# Reading a nanobody interface, change by change

The surface this nanobody covers is a patch of helix, strand and loop, where acidic and basic side chains lie among exposed backbone groups. It belongs to a cytoplasmic protein from a candidate division WOR-3 bacterium. None of these binders has been made or assayed, so all structures and outcomes are computed predictions.

Target sequence: MKKVALFTFNTDPVAFAHALLNAIEMRAKGWDAKVVIEGDSVKFVSLLRNETKPFADVWRRARDTGAIDCVCKACARKAGVEPAAIEQDLMLCSEMNGHPSMARFMEQGYEVVVV

Starting nanobody: EVQLLESGGGLVQPGGSLRLSCAASGRTSSPYASAWFRQAPGKERELVSEINHKGRTNYADSVKGRFTISRDNSKNTLYLQMNSLKPEDTAVYYCNAIYPGERGNEDYWGQGTLVTVSS

Computed backbone of the complex, before any changes:
Amino acid sequence: MKKVALFTFNTDPVAFAHALLNAIEMRAKGWDAKVVIEGDSVKFVSLLRNETKPFADVWRRARDTGAIDCVCKACARKAGVEPAAIEQDLMLCSEMNGHPSMARFMEQGYEVVVV
Amino acid sequence: EVQLLESGGGLVQPGGSLRLSCAASGRTSSPYASAWFRQAPGKERELVSEINHKGRTNYADSVKGRFTISRDNSKNTLYLQMNSLKPEDTAVYYCNAIYPGERGNEDYWGQGTLVTVSS
């Protein structure tokens, strides 16, 4: 079984949506695919709650399939999107100085991809 | 630690029906998402159907209209009702569930149950 962790930093909504689309496809293939939302891309956790925004349905599909592993807690706090993450039942990860740890994923056999 | 145990597989003729069950143990909380996957001999594992914690479902095109996923939270059990079975549905069927963990989501798999559709 292939294991992939997609870490998102990119603030371009098209880049963000493609990370989600790839995670959805990877899960459909039976891979263990996870999306970790970091940096300024955490803004999409709040913005894409609006179903009229482009890619809002891709965001919902990624959540529905369970691909969203967590949102960086420090990044979410700085951007003011912690409440949006909690409202959508998303985990906030902080194990590495308030941020998710890429090393933890590598130790668990994930290929880490930065987008 | 969560353990997933599938049951309900077997041999069935084309056009027949089966109901698969997946019992979860080791945790009282509900999963974020649950799914059925299948793997035919010599092929890659593929998603058959999924259901999230709010009850929203999705189906592979090849099973849409014939298969129904459901969940009974009181029994911690996921189901797959398979109707109008075809030989191409022959596969090992796997239960999958994704639970919240301390550091992110935890992905669990059952050992699988064999479904054979043969005349």

Numbering runs sequentially along each chain, not by an antibody scheme. Each round alters the best design so far and is compared with it. Target residues are always marked as such; all others are the binder's.

## Round 1: N52→Y/N105→R

Problem: What happens when asparagines in CDR2 and CDR3 both become larger?

Solution: The variant scores far below the start, with no reliable binding pose. N52 had hydrogen-bonded to target D64, and N105 to target K34, I68 and D69. Larger side chains may not fit, though either change could be responsible.

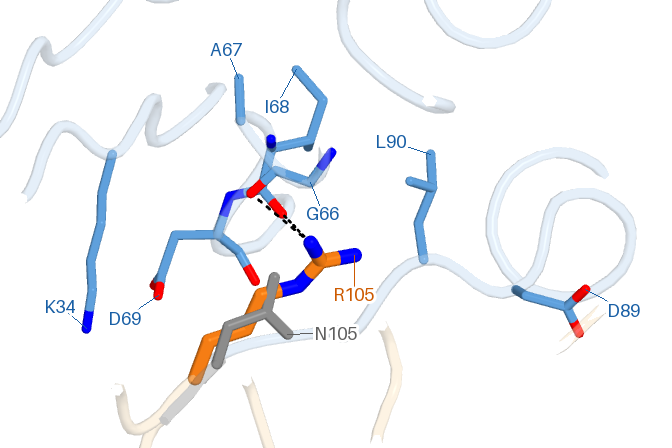
N105→R near target K34, I68 and D69, with the old side chain gray, the new one orange and target residues blue. Each close-up shows one of several predicted models, with close polar atoms joined by dashes; the text goes by what most predictions agree on, which may be fewer bonds.

## Round 2: I98→V

Problem: Does one methylene group in CDR3 matter?

Solution: Predicted binding is about the same, and I98 stays. Isoleucine rests against target R27 and G66, which valine hardly reaches. Elsewhere, N96 loses its hydrogen bond to target R27, while K54 gains a salt bridge to target D89, perhaps compensating.

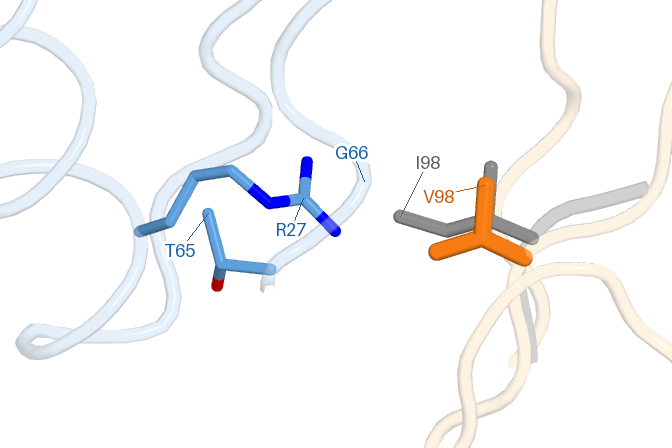
I98→V beside target R27, T65 and G66.

## Round 3: I98→V/R103→Y/N105→D/D107→L

Problem: How does a broad rewrite of CDR3 fare?

Solution: It scores far below the start, and its placement is uncertain. The original residues touched target R27, D32, D69 and R104, among others. D105 would put an acid near target D69, a possible repulsion that this round cannot isolate.

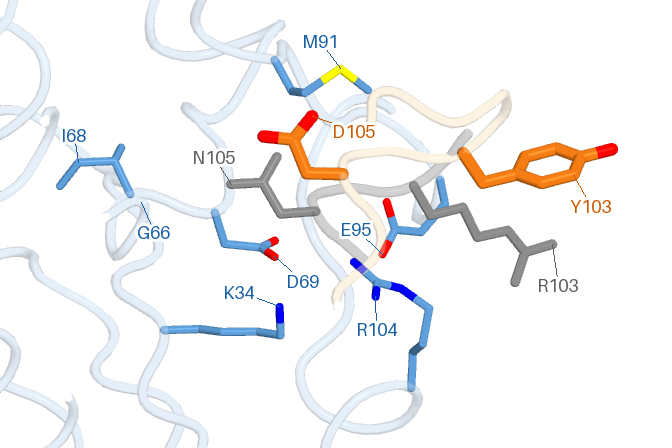
N105→D/R103→Y laid onto the earlier pose, near target K34, D69 and R104.

## Round 4: G104→R/N105→Y

Problem: What do two bulky neighbors do to CDR3?

Solution: Predicted binding is much weaker. The new arginine lies against target D69 and R104. Y105 reaches target M91 and the backbone of target D89, but the bonds N105 made to target K34, I68 and D69 disappear. The loop seems to have shifted.

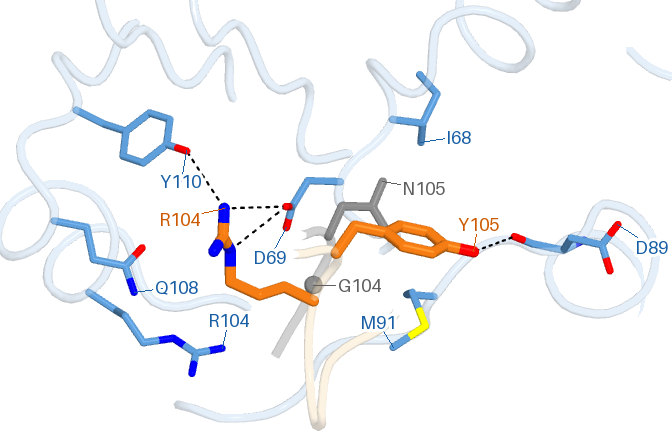
N105→Y/G104→R among target D69, D89, M91 and R104.

## Round 5: N52→R

Problem: How does arginine alone suit this CDR2 position?

Solution: The design falls far below the start, without a dependable pose. N52's partner, target D64, might seem to invite a positive charge. However, both arginine and tyrosine here appear in much weaker designs, suggesting limited room.

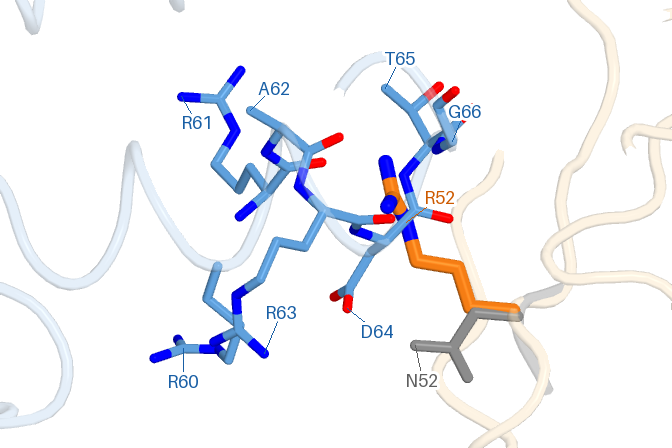
N52→R laid onto the earlier pose, near target R60, R63 and D64.

## Round 6: Y32→L/N52→T/R56→K/D107→L

Problem: What comes of changes across all three CDRs?

Solution: The variant scores level with the start and is not kept. L32 loses tyrosine's hold on target D89, K56 loses the salt bridge to target D64, and compact T52 still touches that aspartate. L107 lies against target D32 without pairing with target R27. Gains and losses may cancel.

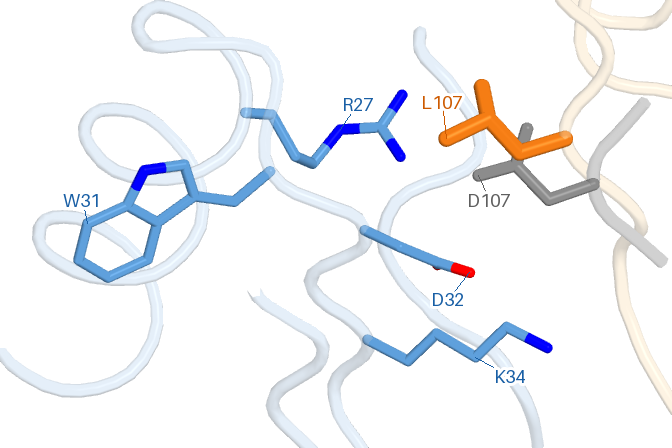
D107→L beside target R27, D32 and K34.

## Round 7: R56→D

Problem: What follows from reversing a CDR2 charge?

Solution: Predicted binding weakens sharply, and no convincing pose emerges. R56 sat near target R60 and formed a salt bridge with target D64. Aspartate might suit the former, but plausibly repels the latter.

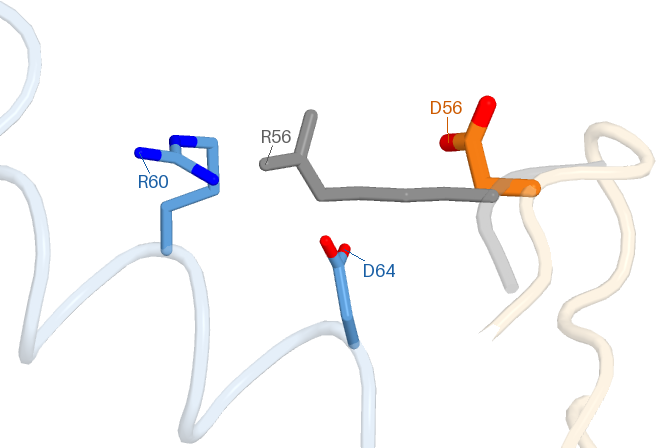
R56→D near target R60 and D64.

## Round 8: R103→K/G104→D

Problem: How does CDR3 respond to lysine followed by aspartate?

Solution: This pair scores far below the start and cannot be placed reliably. R103 had contacted target R104, while G104 grazed target D69 and M91. Aspartate could crowd the loop or repel target D69, but lysine's share is unknown.

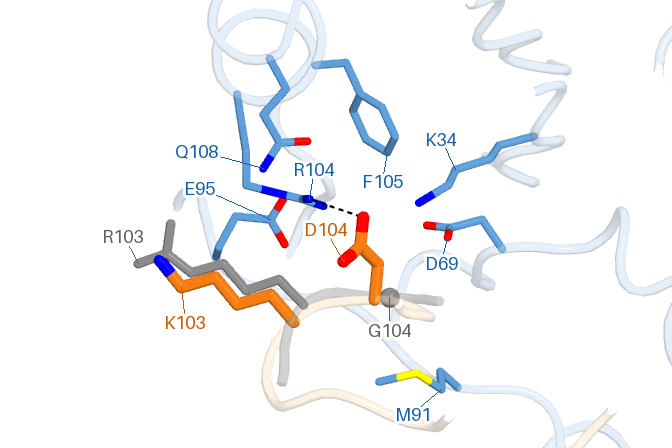
R103→K/G104→D near target D69, M91 and R104.

## Round 9: Y32→K/E50→K

Problem: What does adding lysine to both CDR1 and CDR2 achieve?

Solution: The result is much weaker predicted binding. K32 still hydrogen-bonds to the backbone of target D89 but lacks the ring's packing. K50 loses glutamate's hydrogen bond to target T65. Extra positive charge evidently does not guarantee new salt bridges.

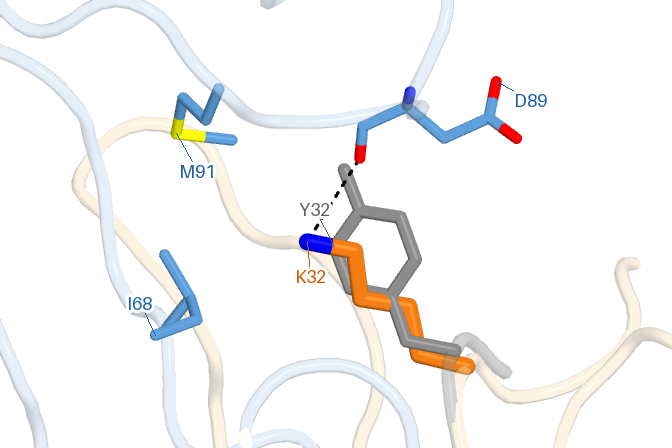
Y32→K near target I68, D89 and M91.

## Round 10: D107→L

Problem: Taken alone, what does swapping this CDR3 acid for leucine do?

Solution: It scores above the start and becomes the best design so far. D107 formed a salt bridge with target R27 but also sat near the acidic target D32. Leucine keeps the packing against target D32 without the repulsion, which apparently outweighs losing the bridge.

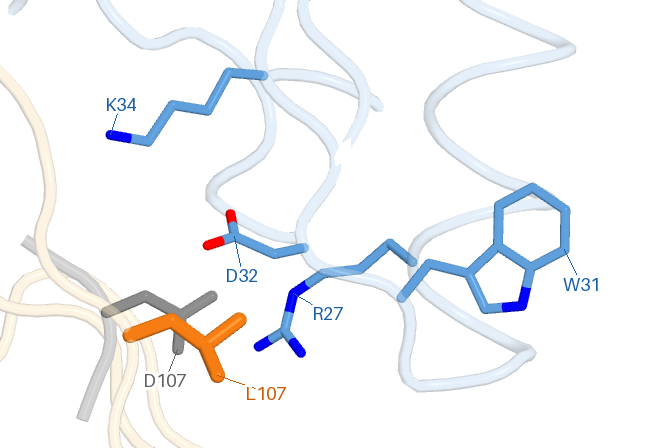
D107→L beside target R27, W31 and D32.

## Round 11: A35→D

Problem: What about an acid at the end of CDR1?

Solution: Predicted binding is weaker, so alanine stays. A35 only brushes target R27, whereas D35 forms a salt bridge with it. The contacts do not explain the decline; the cost of partly burying a charge is one possibility.

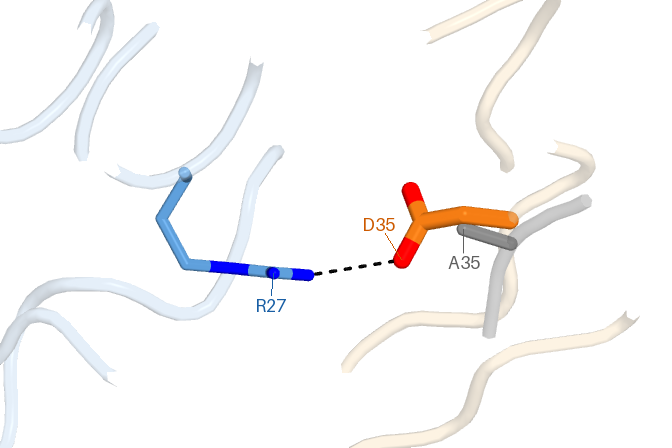
A35→D beside target R27.

## Round 12: Y32→F/H53→R/I98→T/P100→R

Problem: How do two arginines fare alongside phenylalanine and threonine in the CDRs?

Solution: The combination scores above the best design so far, and all four changes are kept. F32 rests on target T65 and G66, where tyrosine touched target G66 and D89. R53 replaces histidine's hydrogen bond to target D89 with salt bridges to target D64 and D89. T98 turns packing against target R27 into a hydrogen bond.

Where proline grazed target M91, R100 lies against it and binds both the side chain and backbone of target D89. The arginines appear well matched to these acids, although this round cannot divide the credit.

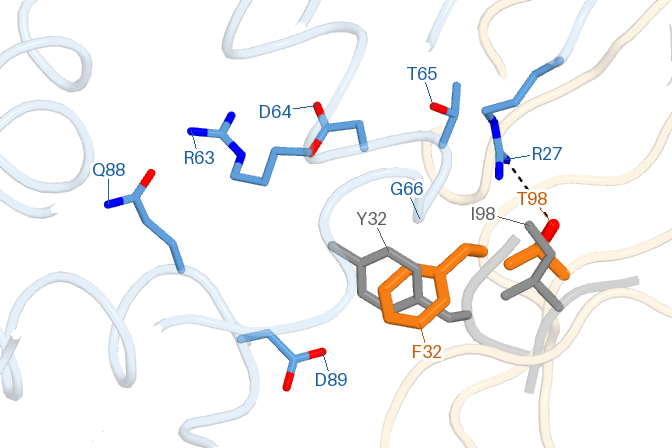
Y32→F/I98→T among target R27, T65, G66 and D89.

## Round 13: R100→G

Problem: What if this CDR3 position has no side chain?

Solution: Predicted binding drops steeply, and R100 stays. Glycine loses both links to target D89 and scarcely meets target M91, while F32 slips off target T65 and G66. This single change suggests that R100 anchors the interface.

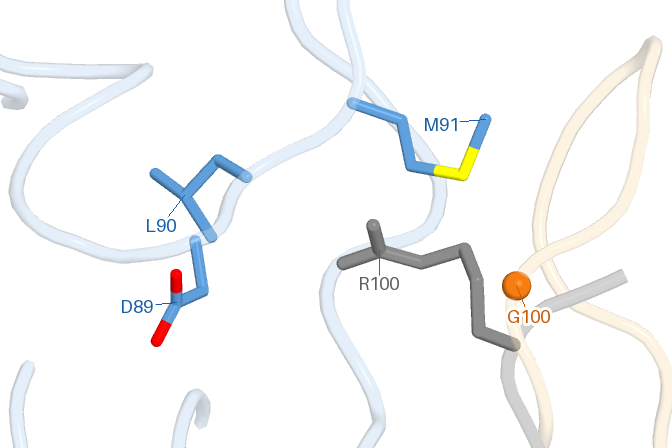
R100→G near target D89, L90 and M91.

## Round 14: K54→R/R103→I/N105→F/L107→Y

Problem: How does a CDR2 arginine combine with three hydrophobic CDR3 substitutions?

Solution: The variant scores below the best design so far. Position 54 moves from target D64 to target E87 and D89. I103 removes a like-charge pairing with target R104, and Y107 adds packing on target R27. F105 keeps its own backbone bonds and packs widely, but loses asparagine's hydrogen bonds to the backbone of target G66 and I68. That loss may matter, though it is not isolated.

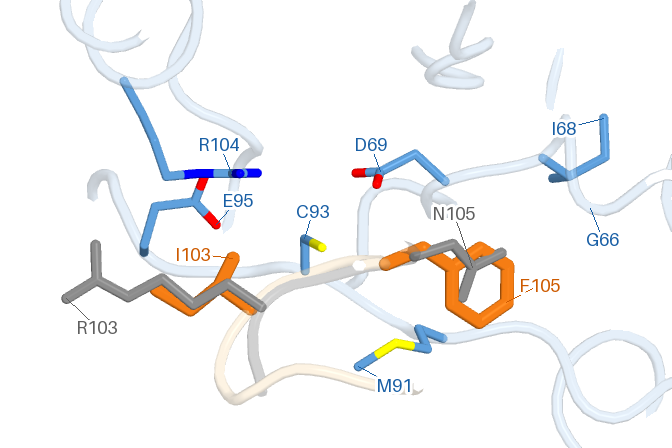
N105→F/R103→I near target G66, I68, D69 and R104.

## Round 15: G101→E/G104→R

Problem: What happens when two CDR3 glycines gain charges?

Solution: Predicted binding is far weaker. Both glycines lightly touched target M91. E101 finds no lasting partner, and the new arginine sits near the like-charged target R104. The loop may also need glycine's flexibility.

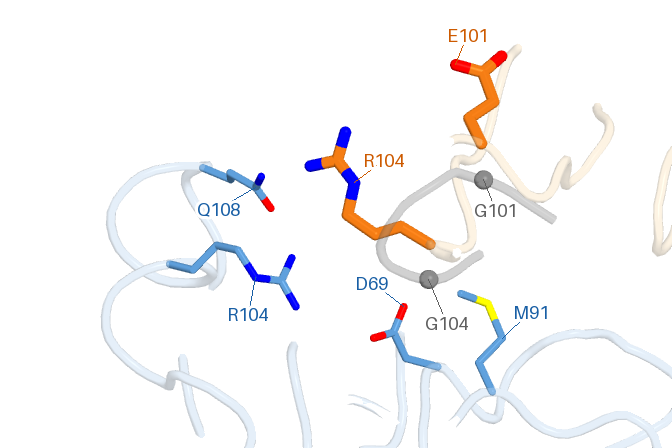
G104→R/G101→E near target D69, M91 and R104.

## Round 16: R56→K

Problem: Does the choice of basic residue matter at this CDR2 position?

Solution: The two score about equally, and R56 remains. By now arginine merely sits near target R60, without its earlier salt bridge, and lysine makes no persistent contact. There seems to be little to lose.

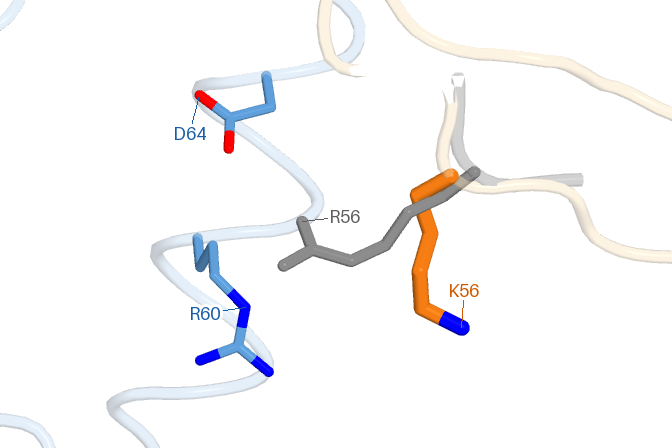
R56→K near target R60 and D64.

## Round 17: R100→Y

Problem: How does an aromatic ring compare with arginine here in CDR3?

Solution: Tyrosine scores far below arginine. It still touches target M91 and hydrogen-bonds to the backbone of target D89, but cannot form the salt bridge. Together with the glycine result, this suggests that charge matters beyond bulk.

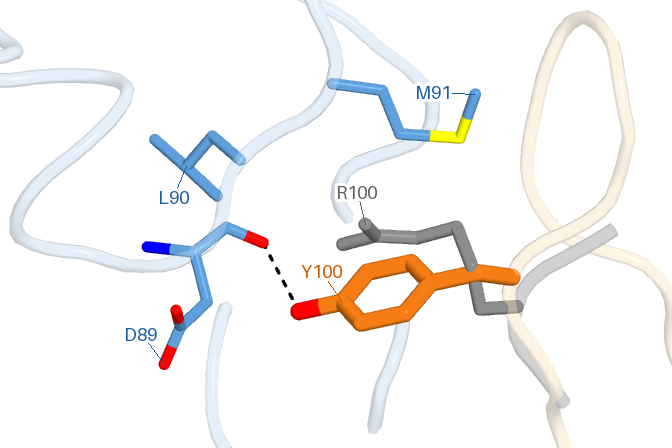
R100→Y near target D89, L90 and M91.

## Round 18: K54→R/N58→I

Problem: What do arginine and isoleucine bring to CDR2?

Solution: Predicted binding is stronger, and both changes are kept. K54 only rested against target D64; R54 adds a salt bridge, despite nearby target R63. Neither residue at 58 makes lasting target contact. The bridge is the likelier explanation, but an indirect effect of I58 remains possible.

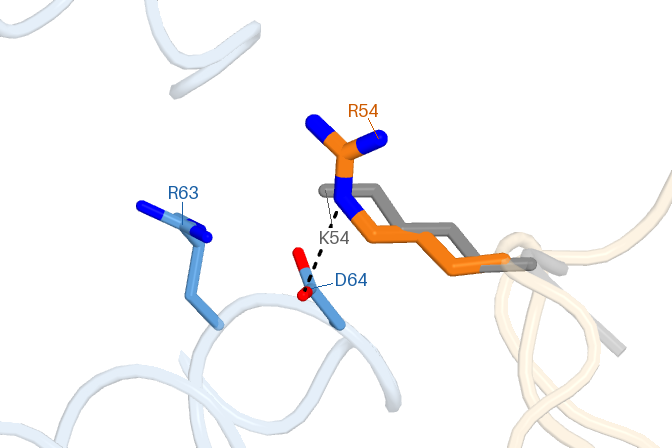
K54→R beside target R63 and D64.

## What this target wants

The best design overall carries Y32→F/H53→R/K54→R/N58→I/I98→T/P100→R/D107→L. It scores far above the start, with a confidently predicted interface.

Final nanobody: EVQLLESGGGLVQPGGSLRLSCAASGRTSSPFASAWFRQAPGKERELVSEINRRGRTIYADSVKGRFTISRDNSKNTLYLQMNSLKPEDTAVYYCNATYRGERGNELYWGQGTLVTVSS

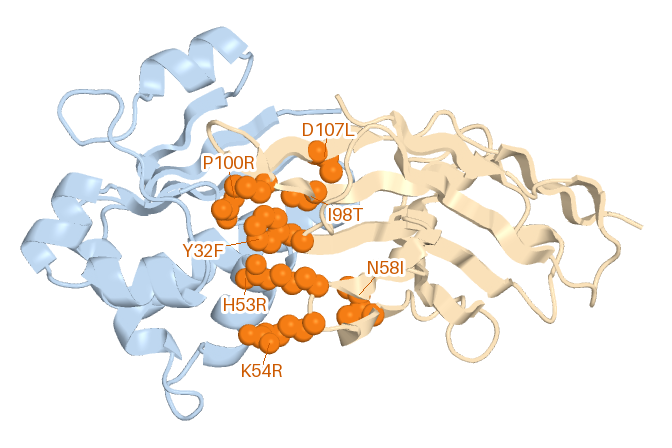
The final complex, with the target pale blue, the binder pale orange and side chains that differ from the start as orange spheres.

The predictions favor arginines directed at target D64 and D89. The evidence is clearest for R100, which pairs with target D89 and lies on target M91; R53 and R54 have support only in combination with other changes. Beside target D32, leucine at 107 is favored over aspartate.

The favored design also places an aromatic F32 over target T65 and G66, and a small polar T98 at target R27. It retains N105 for hydrogen bonds to the target backbone, glycine at 104 and a compact residue at 52, while framework F37 and L47 cover target A28.

The predictions argue against large residues at 52, acids at 35 or 56, and giving up R100. Replacing G104 or N105 also looks risky, although those changes always came with others. A new salt bridge alone does not ensure stronger predicted binding: neighboring charges and available room appear to matter too.